# Reading a minibinder interface on a DUF2237 protein

The target is a DUF2237 domain-containing protein from the Ustilaginomycotina fungi; the sequence may be one domain of it.

Target sequence: MDRPLNVFGRPLTQCGTNPMTGFYRDGYCNTGTADGGSHTVAAVVSQKWLEFSASKGNDLRPILSDGCPWCLCVSRWKQSFDAFKRGELPKEGVPKVKLDATHQHALVVVSLEDLQGFAFEDGRGGSGAQDPARGGPIR

The site is mostly loops, with Trp70, Cys71 and Cys73 in strands and Ser75 and Arg76 in a helix. The binder is a 76-residue, three-helix minibinder that meets it mainly through helix 2.

Starting binder: QSEFERLLRFARRILRRLRRLMPRAADPMDFDDTFQNILAAAEQLAERGGRRGRRALRRFRRAARRIRRRYRRLRQ

The predicted pose of the binder on its target:
């Protein structure tokens, strides 16, 4: 059974459902050959980013607000990251990234290191323990 | 104006934008984002508008998917 994998090579987790997001409209930042935009970055958008994105012709303010999870086209995330690097956008204008919910295909366009610099603080480092007897993989 | 009517006008506006992007070599990022945005707007219409909203969802979803099929053919 093929499961989509995140940027760490682990099962992709859900980005969010309120508002509903994802190329397949199921809350996952999953992708496939039909997804030309590669909506693989699980972002938590900010008001600053919403304003920035509107200035670039992608006005989401009628449907998103500060703090909303959203599966971004990877090029849109990179657009804001590049603007930050050029000094044109403050750091809070680059969406935070839910790394466990970000599809590994995002790494075709952006580096894991760059994404980690904007990690959303969702979970504190788990134990990292893998105990198959306690909670084996879902099949 | 109600929030539903405002959202409906937004959905109509982004559908028109999607249609304008289609016959030319549009920036793929703009098309794909605009497509996702109209699906999201249509879903919010359904959440807020009862039967009227559910009809709007079906209408916008169908129209957007038709435009995408044509866009993909023209980009071959």

All structures here, and all verdicts on whether binding rises, falls or holds, come from computation rather than measurement. Substitutions are always in the binder, and each variant is built on and compared with the current lead, initially the starting binder.

## The target's loops

Q: Evaluate L7Y, F10L and E43K together: is the predicted binder better, worse or equivalent?

A: Much worse. In the lead, Phe10 rests on target Pro62 and Ile63, Leu7 grazes them, and Glu43 forms a salt bridge with target Arg25. The variant cannot be placed reliably. Lysine would likely repel Arg25, though any of the substitutions could contribute.

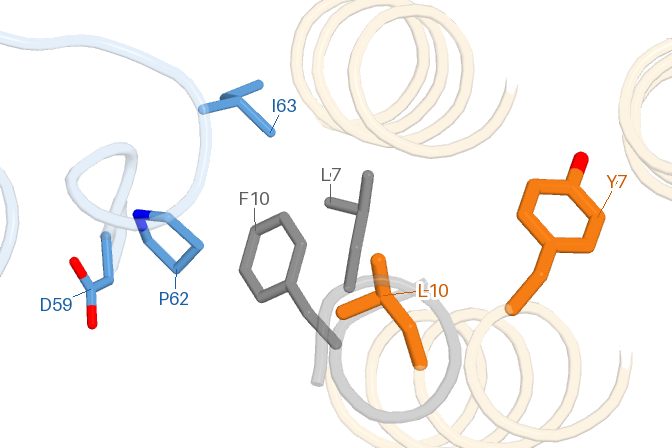
F10L and L7Y near target Asp59, Pro62 and Ile63, overlaid on the earlier pose, with old side chains gray, new ones orange and target residues blue. Throughout, dashed lines are the polar contacts of just the one model drawn; the text goes by what most predictions agree on, which may be fewer bonds.

Q: Is predicted complex formation favoured or disfavoured by R68H?

A: Favoured. Arg68, in helix 3, only brushes target Phe23. His68 lies against target Phe23 and Ala34 and hydrogen-bonds to the Ala34 backbone, while binder Phe35 and Arg72 also settle onto that patch. A compact ring seems to suit it better than a long, charged chain. This becomes the current lead.

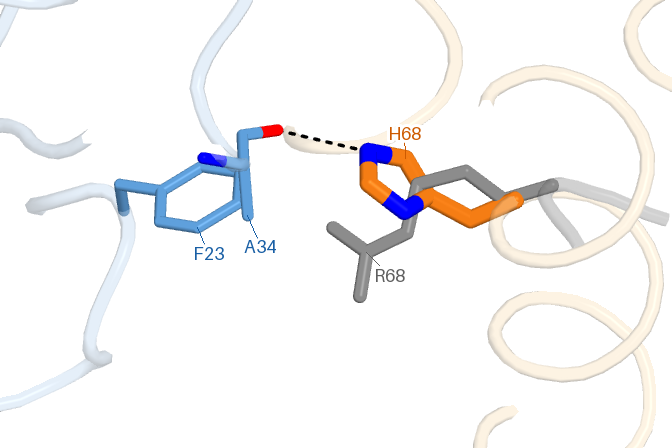
R68H with target Phe23 and Ala34.

Q: Do L7M and F10E reduce the binder's predicted affinity?

A: Yes, they reduce it. Met7 makes no lasting contact, and Glu10 only skims target Pro62, where phenylalanine covered both Pro62 and Ile63. A carboxylate is probably a poor cover for these nonpolar side chains.

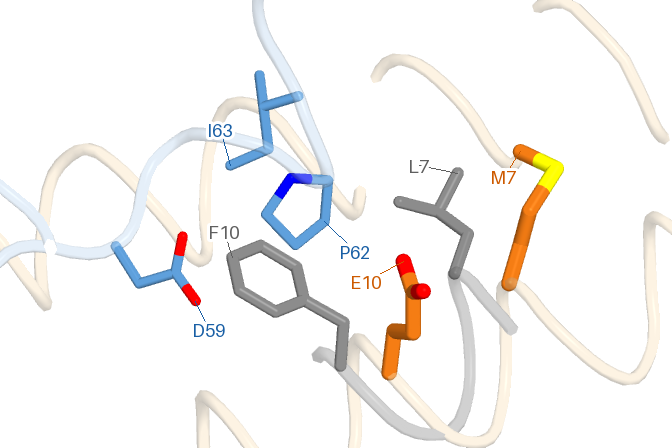
F10E and L7M near target Asp59, Pro62 and Ile63.

## The face of binder helix 2

Q: Evaluate L39F with Q44E: better, worse or equivalent in the prediction?

A: Much worse. Leu39 leans on target Arg25, which Phe39 hardly reaches. Gln44 contacts target Ile63 and hydrogen-bonds to its backbone, whereas Glu44 keeps no stable contact, perhaps because it is charged and cannot donate a hydrogen bond. Binder His68 also loses its hold on target Phe23 and Ala34.

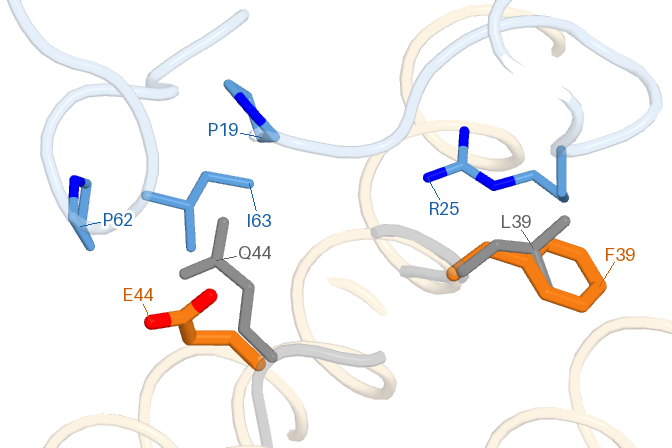
Q44E and L39F near target Pro19, Arg25, Pro62 and Ile63.

Q: Is modelled complex formation favoured or disfavoured by D32E, D33G and E43D?

A: Disfavoured. Glu32 loses the hydrogen bond Asp32 made to the target Gly37 backbone and brings its negative charge close to target Asp35. Gly33 gives up a salt bridge to target Arg76. Asp43 still pairs with target Arg25 but no longer reaches Met20. Each is a plausible cost.

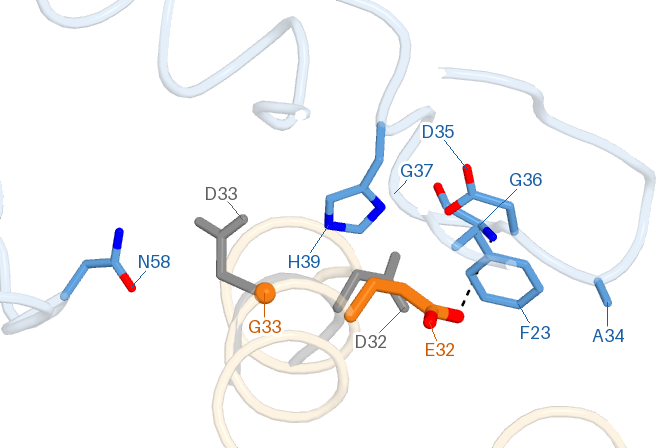
D32E and D33G near target Asp35, Gly36, Gly37, His39 and Asn58.

Q: Are D33K and Q36N expected to reduce affinity?

A: Yes, sharply, and no dependable pose emerges. Lysine puts a positive charge where Asp33 paired with target Arg76. Asparagine may be too short to fill the place of Gln36, which lies against target His39 and Trp70 and hydrogen-bonds to Thr21, Arg25, His39 and the Gly22 and Cys71 backbones.

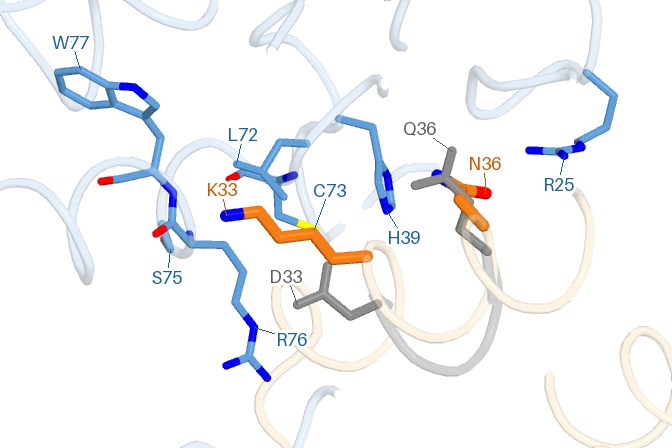
Q36N and D33K overlaid on the earlier pose, near target Arg25, His39, Cys73 and Arg76.

Q: Evaluate A40Q: is the modelled binder better, worse or equivalent?

A: Much worse. Ala40 sits against target Trp70, and with glutamine there the binding mode becomes uncertain. The longer side chain may be hard to accommodate among this lead's particular neighbours, but the contacts do not establish a cause.

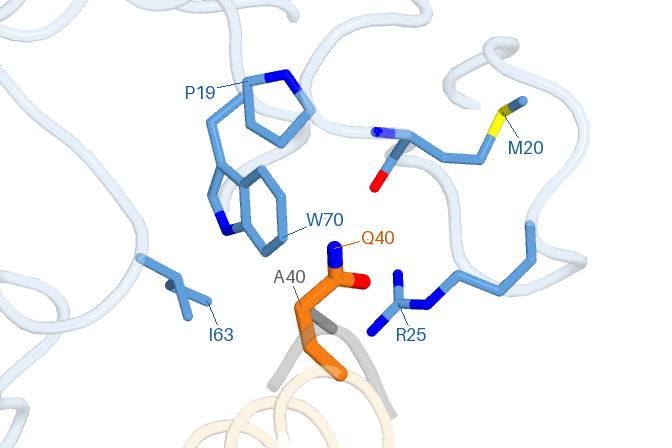
A40Q near target Met20, Arg25, Ile63 and Trp70.

Q: Is predicted complex formation favoured or disfavoured by D32S and Q36M?

A: Strongly favoured. Ser32 hydrogen-bonds to target Asp35 and the Gly36 and Gly37 backbones, removing a negative charge beside an acidic loop. Met36 trades glutamine's hydrogen bonds for close contact with target Gly22, Phe23, His39, Trp70 and Cys71, suggesting that this aromatic pocket prefers a flexible, nonpolar occupant. The credit cannot be divided, and both pass into the new lead.

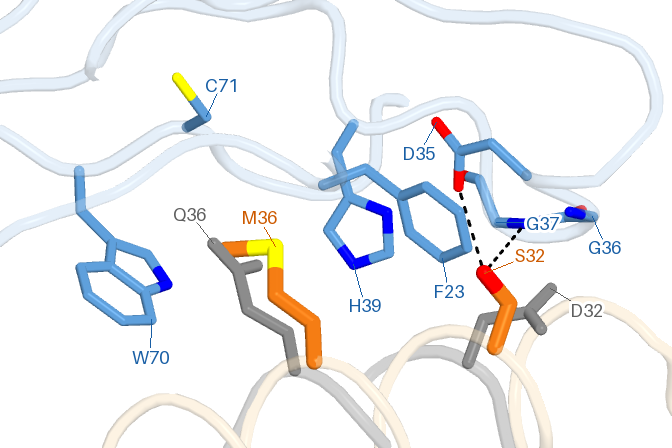
Q36M and D32S with target Phe23, Asp35, Gly36, Gly37, His39 and Trp70.

Q: Do P28T, M29L and D33Y reduce the computed affinity?

A: Yes, greatly, leaving no trustworthy pose. In the lead, Pro28 touches target Gly36, Met29 lies along target Gly37, Cys73 and Arg76, and Asp33 bonds to target His39 and Arg76. Replacing that aspartate with a bulky neutral ring is one likely cause.

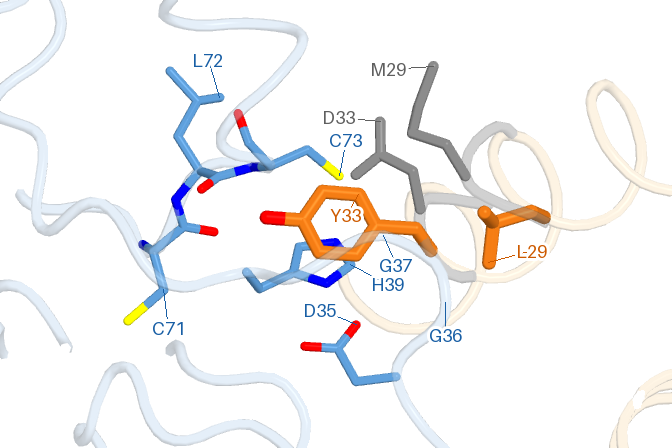
D33Y and M29L overlaid on the earlier pose, near target Gly36, Gly37, His39 and Cys73.

Q: Evaluate L7F with A40I: a better, worse or equivalent predicted binder?

A: Much worse. No convincing complex is modelled. Leu7 was marginal at target Pro62 and Ile63, while Ala40 sat directly on target Trp70. Branched isoleucine may fit badly there, although the phenylalanine cannot be excluded as a cause.

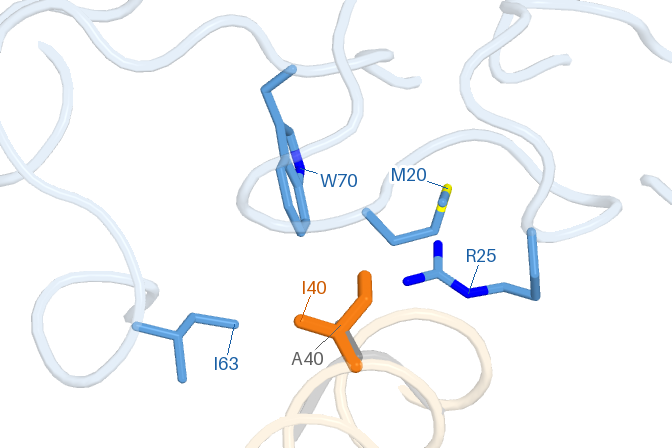
A40I near target Met20, Arg25, Ile63 and Trp70.

Q: In the prediction, is complex formation favoured or disfavoured by M29E, S32N and D33I?

A: Heavily disfavoured, with the binder's position unresolved. Glutamate puts charge where Met29 lay against target Cys73, asparagine enlarges the serine fitted to the target's Asp35–Gly37 loop, and isoleucine cannot reproduce the bonds from Asp33 to target His39 and Arg76. Their separate effects are unknown.

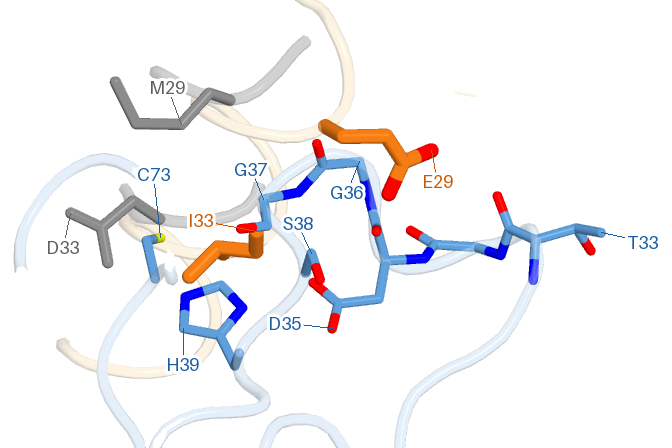
D33I and M29E overlaid on the earlier pose, near target Asp35, Gly37, His39 and Cys73.

## The Pro62 and Arg76 flanks of the site

Q: Do F10Y, I14Q and F35Y reduce predicted affinity?

A: No, they raise it. Tyr10 keeps the ring contact with target Pro62 and Ile63 and adds a hydrogen bond to the Asp59 backbone. Tyr35 meets target Phe23 as phenylalanine did, and position 14 stays off the interface. Binder His68 regains contact with Phe23, while Ser32 loses its bonds to target Asp35 and Gly36. The Tyr10 hydroxyl is a plausible source of the gain, but is not tested alone. All three enter the current lead.

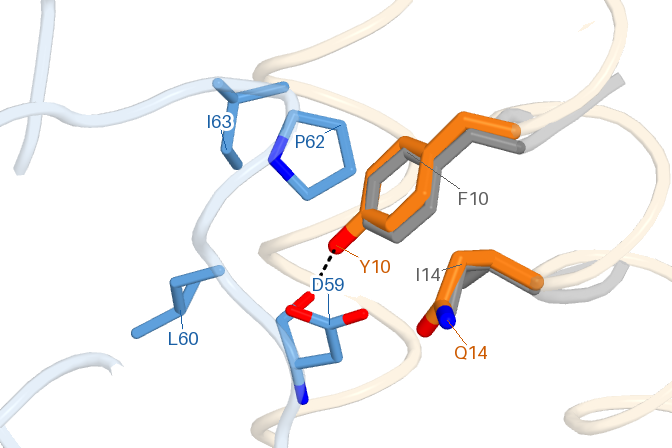
F10Y and I14Q near target Asp59, Leu60, Pro62 and Ile63.

Q: Evaluate E3P, D30V and R61E: is the computed result better, worse or equivalent?

A: About equivalent, so the lead stands. Positions 3 and 61 have no consistent target contact before or after. Val30 only grazes target Arg76, with which Asp30 formed a salt bridge. That bridge appears dispensable, perhaps because binder Asp33 also pairs with Arg76.

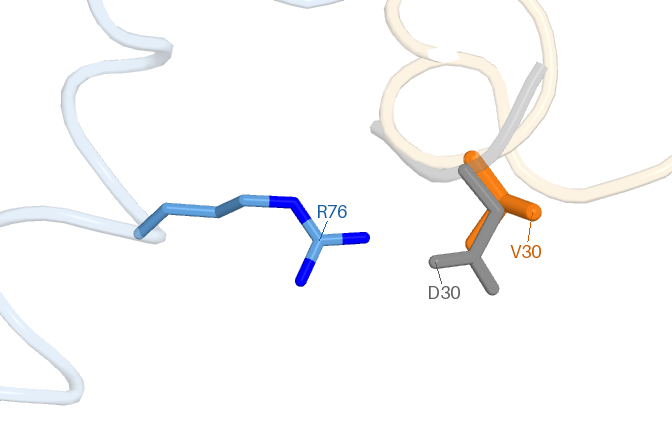
D30V with target Arg76.

Q: Is modelled complex formation favoured or disfavoured by L7K, P28L and D33L?

A: Strongly disfavoured. Lys7 gains a hydrogen bond to the target Pro62 backbone, but Leu28 sits more loosely on target Gly36 than proline did. Leu33 contacts target Asn58, Cys73 and Arg76 without aspartate's salt bridge or its hydrogen bond to His39. Filling this polar spot is apparently not enough.

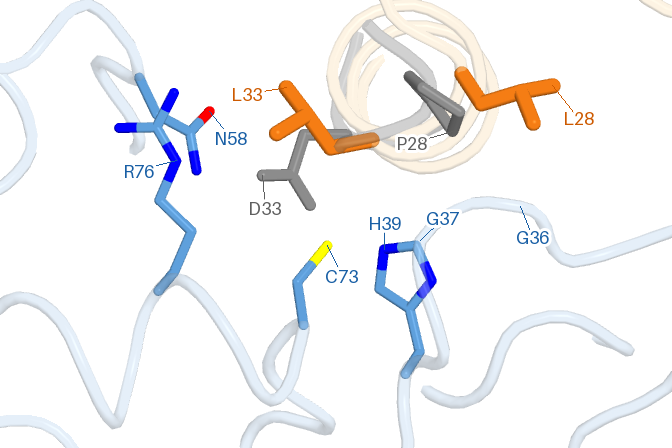
D33L and P28L near target Gly36, His39, Asn58, Cys73 and Arg76.

Q: Are Y10L and D33N predicted to reduce affinity?

A: Yes, by a wide margin. Leu10 keeps target Pro62 but loses Ile63 and the Asp59 bond. Asn33 hydrogen-bonds to target Asn58 instead of His39, and neither it nor binder Asp30 forms a salt bridge with target Arg76. Since asparagine is close to aspartate in shape, charge probably matters, though Y10L may share the cost.

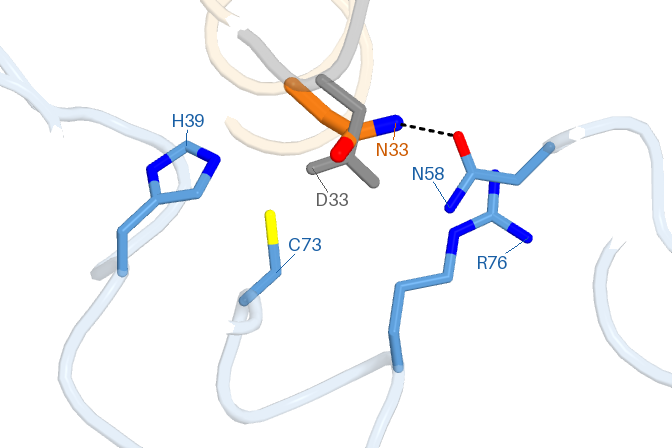
D33N with target His39, Asn58, Cys73 and Arg76.

## Binder helix 3

Q: Evaluate L57A with R59Q: better, worse or equivalent as modelled?

A: Roughly equivalent, and neither is kept. Both positions lie in helix 3 without engaging the target, so the substitutions have no interface contact to alter.

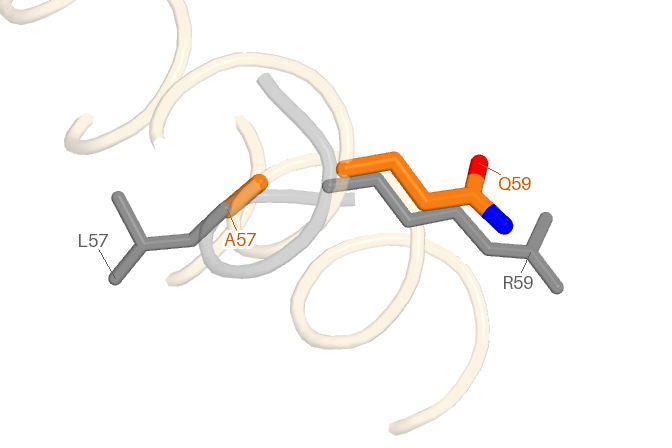
L57A and R59Q, with no target residue close enough to draw.

Q: Is predicted complex formation favoured or disfavoured by R51A?

A: Neither; it is essentially unaffected, and the lead is unchanged. Arg51 and Ala51 both stay clear of the target, so this charge seems to contribute little.

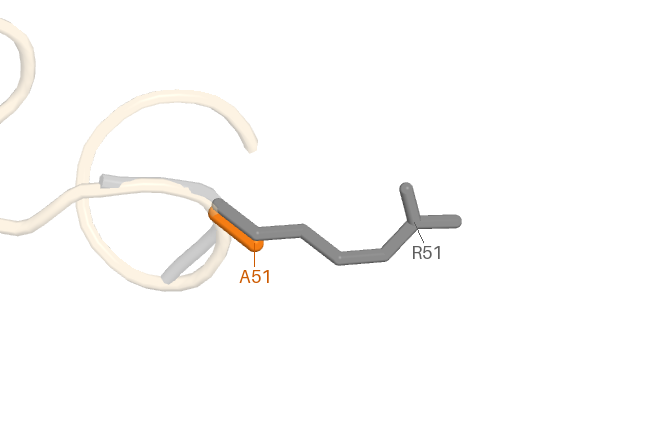
R51A, with no target residue near enough to show.

## Around target Trp70 and Cys73

Q: Do R17K, A40Q and Q44M reduce the computed affinity?

A: No, they leave it about as is, and are not carried forward. Lys17 hydrogen-bonds to the target Gly57 backbone, which arginine only brushed. Gln40 contacts target Ile63 and Trp70 and hydrogen-bonds to Arg25. Met44 keeps the Ile63 contact without the backbone bond. A40Q alone was very costly in an earlier lead, so its effect evidently depends on context, possibly the methionines now at 36 and 44.

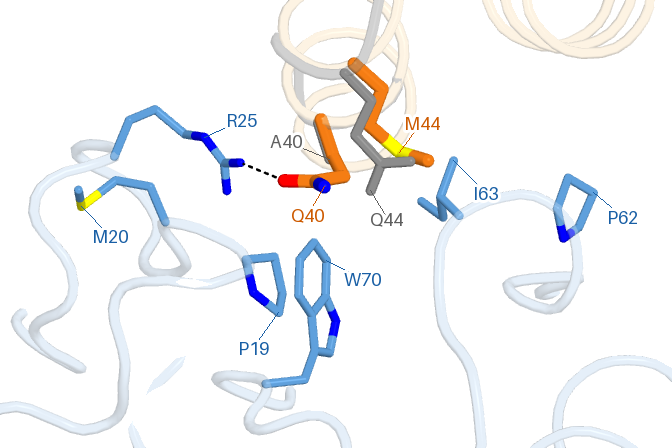
A40Q and Q44M near target Met20, Arg25, Ile63 and Trp70.

Q: Evaluate Y10L, M29Y and D33E: is the predicted binder better, worse or equivalent?

A: Worse. Leu10 again loses target Asp59 and Ile63. Tyr29 lies on target Gly36 and Gly37, leaving methionine's contacts with Cys73, Ser75 and Arg76. Glu33 retains the Arg76 salt bridge but not the His39 bond, and the bridge from binder Asp30 disappears. The drop is milder than with Y10L and D33N, consistent with a benefit from negative charge at 33.

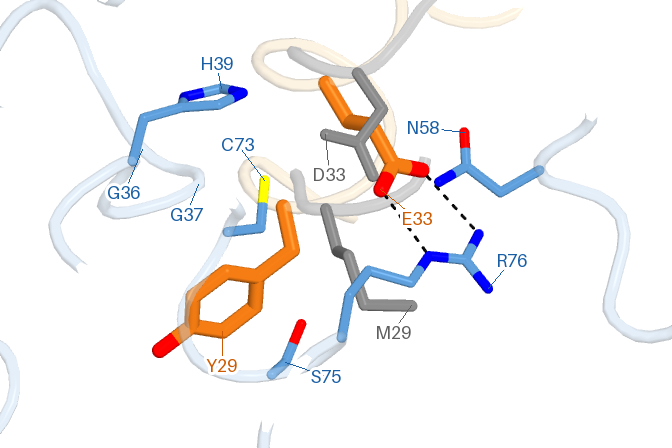
D33E and M29Y near target Gly36, Gly37, His39, Cys73 and Arg76.

## What this target wants

The best design overall carries F10Y, I14Q, D32S, F35Y, Q36M and R68H. It is predicted to bind far better than the start, with a confidently modelled interface.

Final binder: QSEFERLLRYARRQLRRLRRLMPRAADPMDFSDTYMNILAAAEQLAERGGRRGRRALRRFRRAARRIHRRYRRLRQ

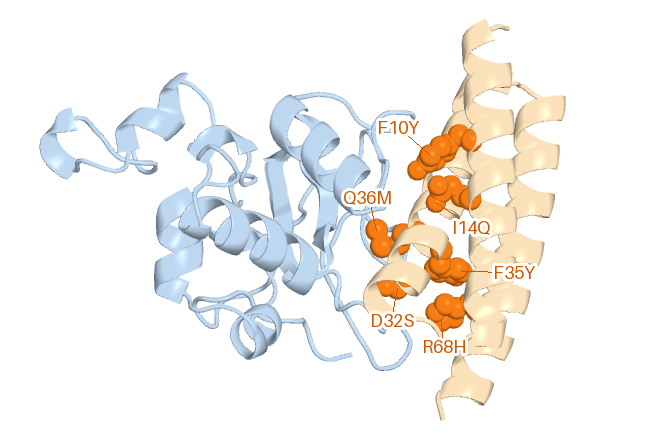
The final complex, with the target pale blue, the binder pale orange and side chains that differ from the start as orange spheres.

At the centre, the predictions favour nonpolar Met36 against target Phe23, His39 and Trp70, together with small, neutral Ser32 at the Asp35–Gly37 loop. They favour aspartate at binder position 33, facing target His39 and Arg76: every variant replacing it fares worse, though always with other substitutions present.

Around that centre, they favour an aromatic ring at 10 over target Pro62 and Ile63, His68 and an aromatic residue at 35 by target Phe23, and Met29 along target Cys73 and Arg76. Leu39 and an acid at 43 are the safer choices beside target Arg25, as is neutral glutamine or methionine at 44 beside Ile63. Alanine is the dependable residue at 40, where glutamine is tolerated only in some settings.

The modelled results argue against positive charge facing the target's arginines, acids facing its Asp35 or its Pro62–Ile63 patch, and loss of the ring at 10. Binder positions 3, 30, 51, 57, 59 and 61 accept the substitutions tried with little predicted effect.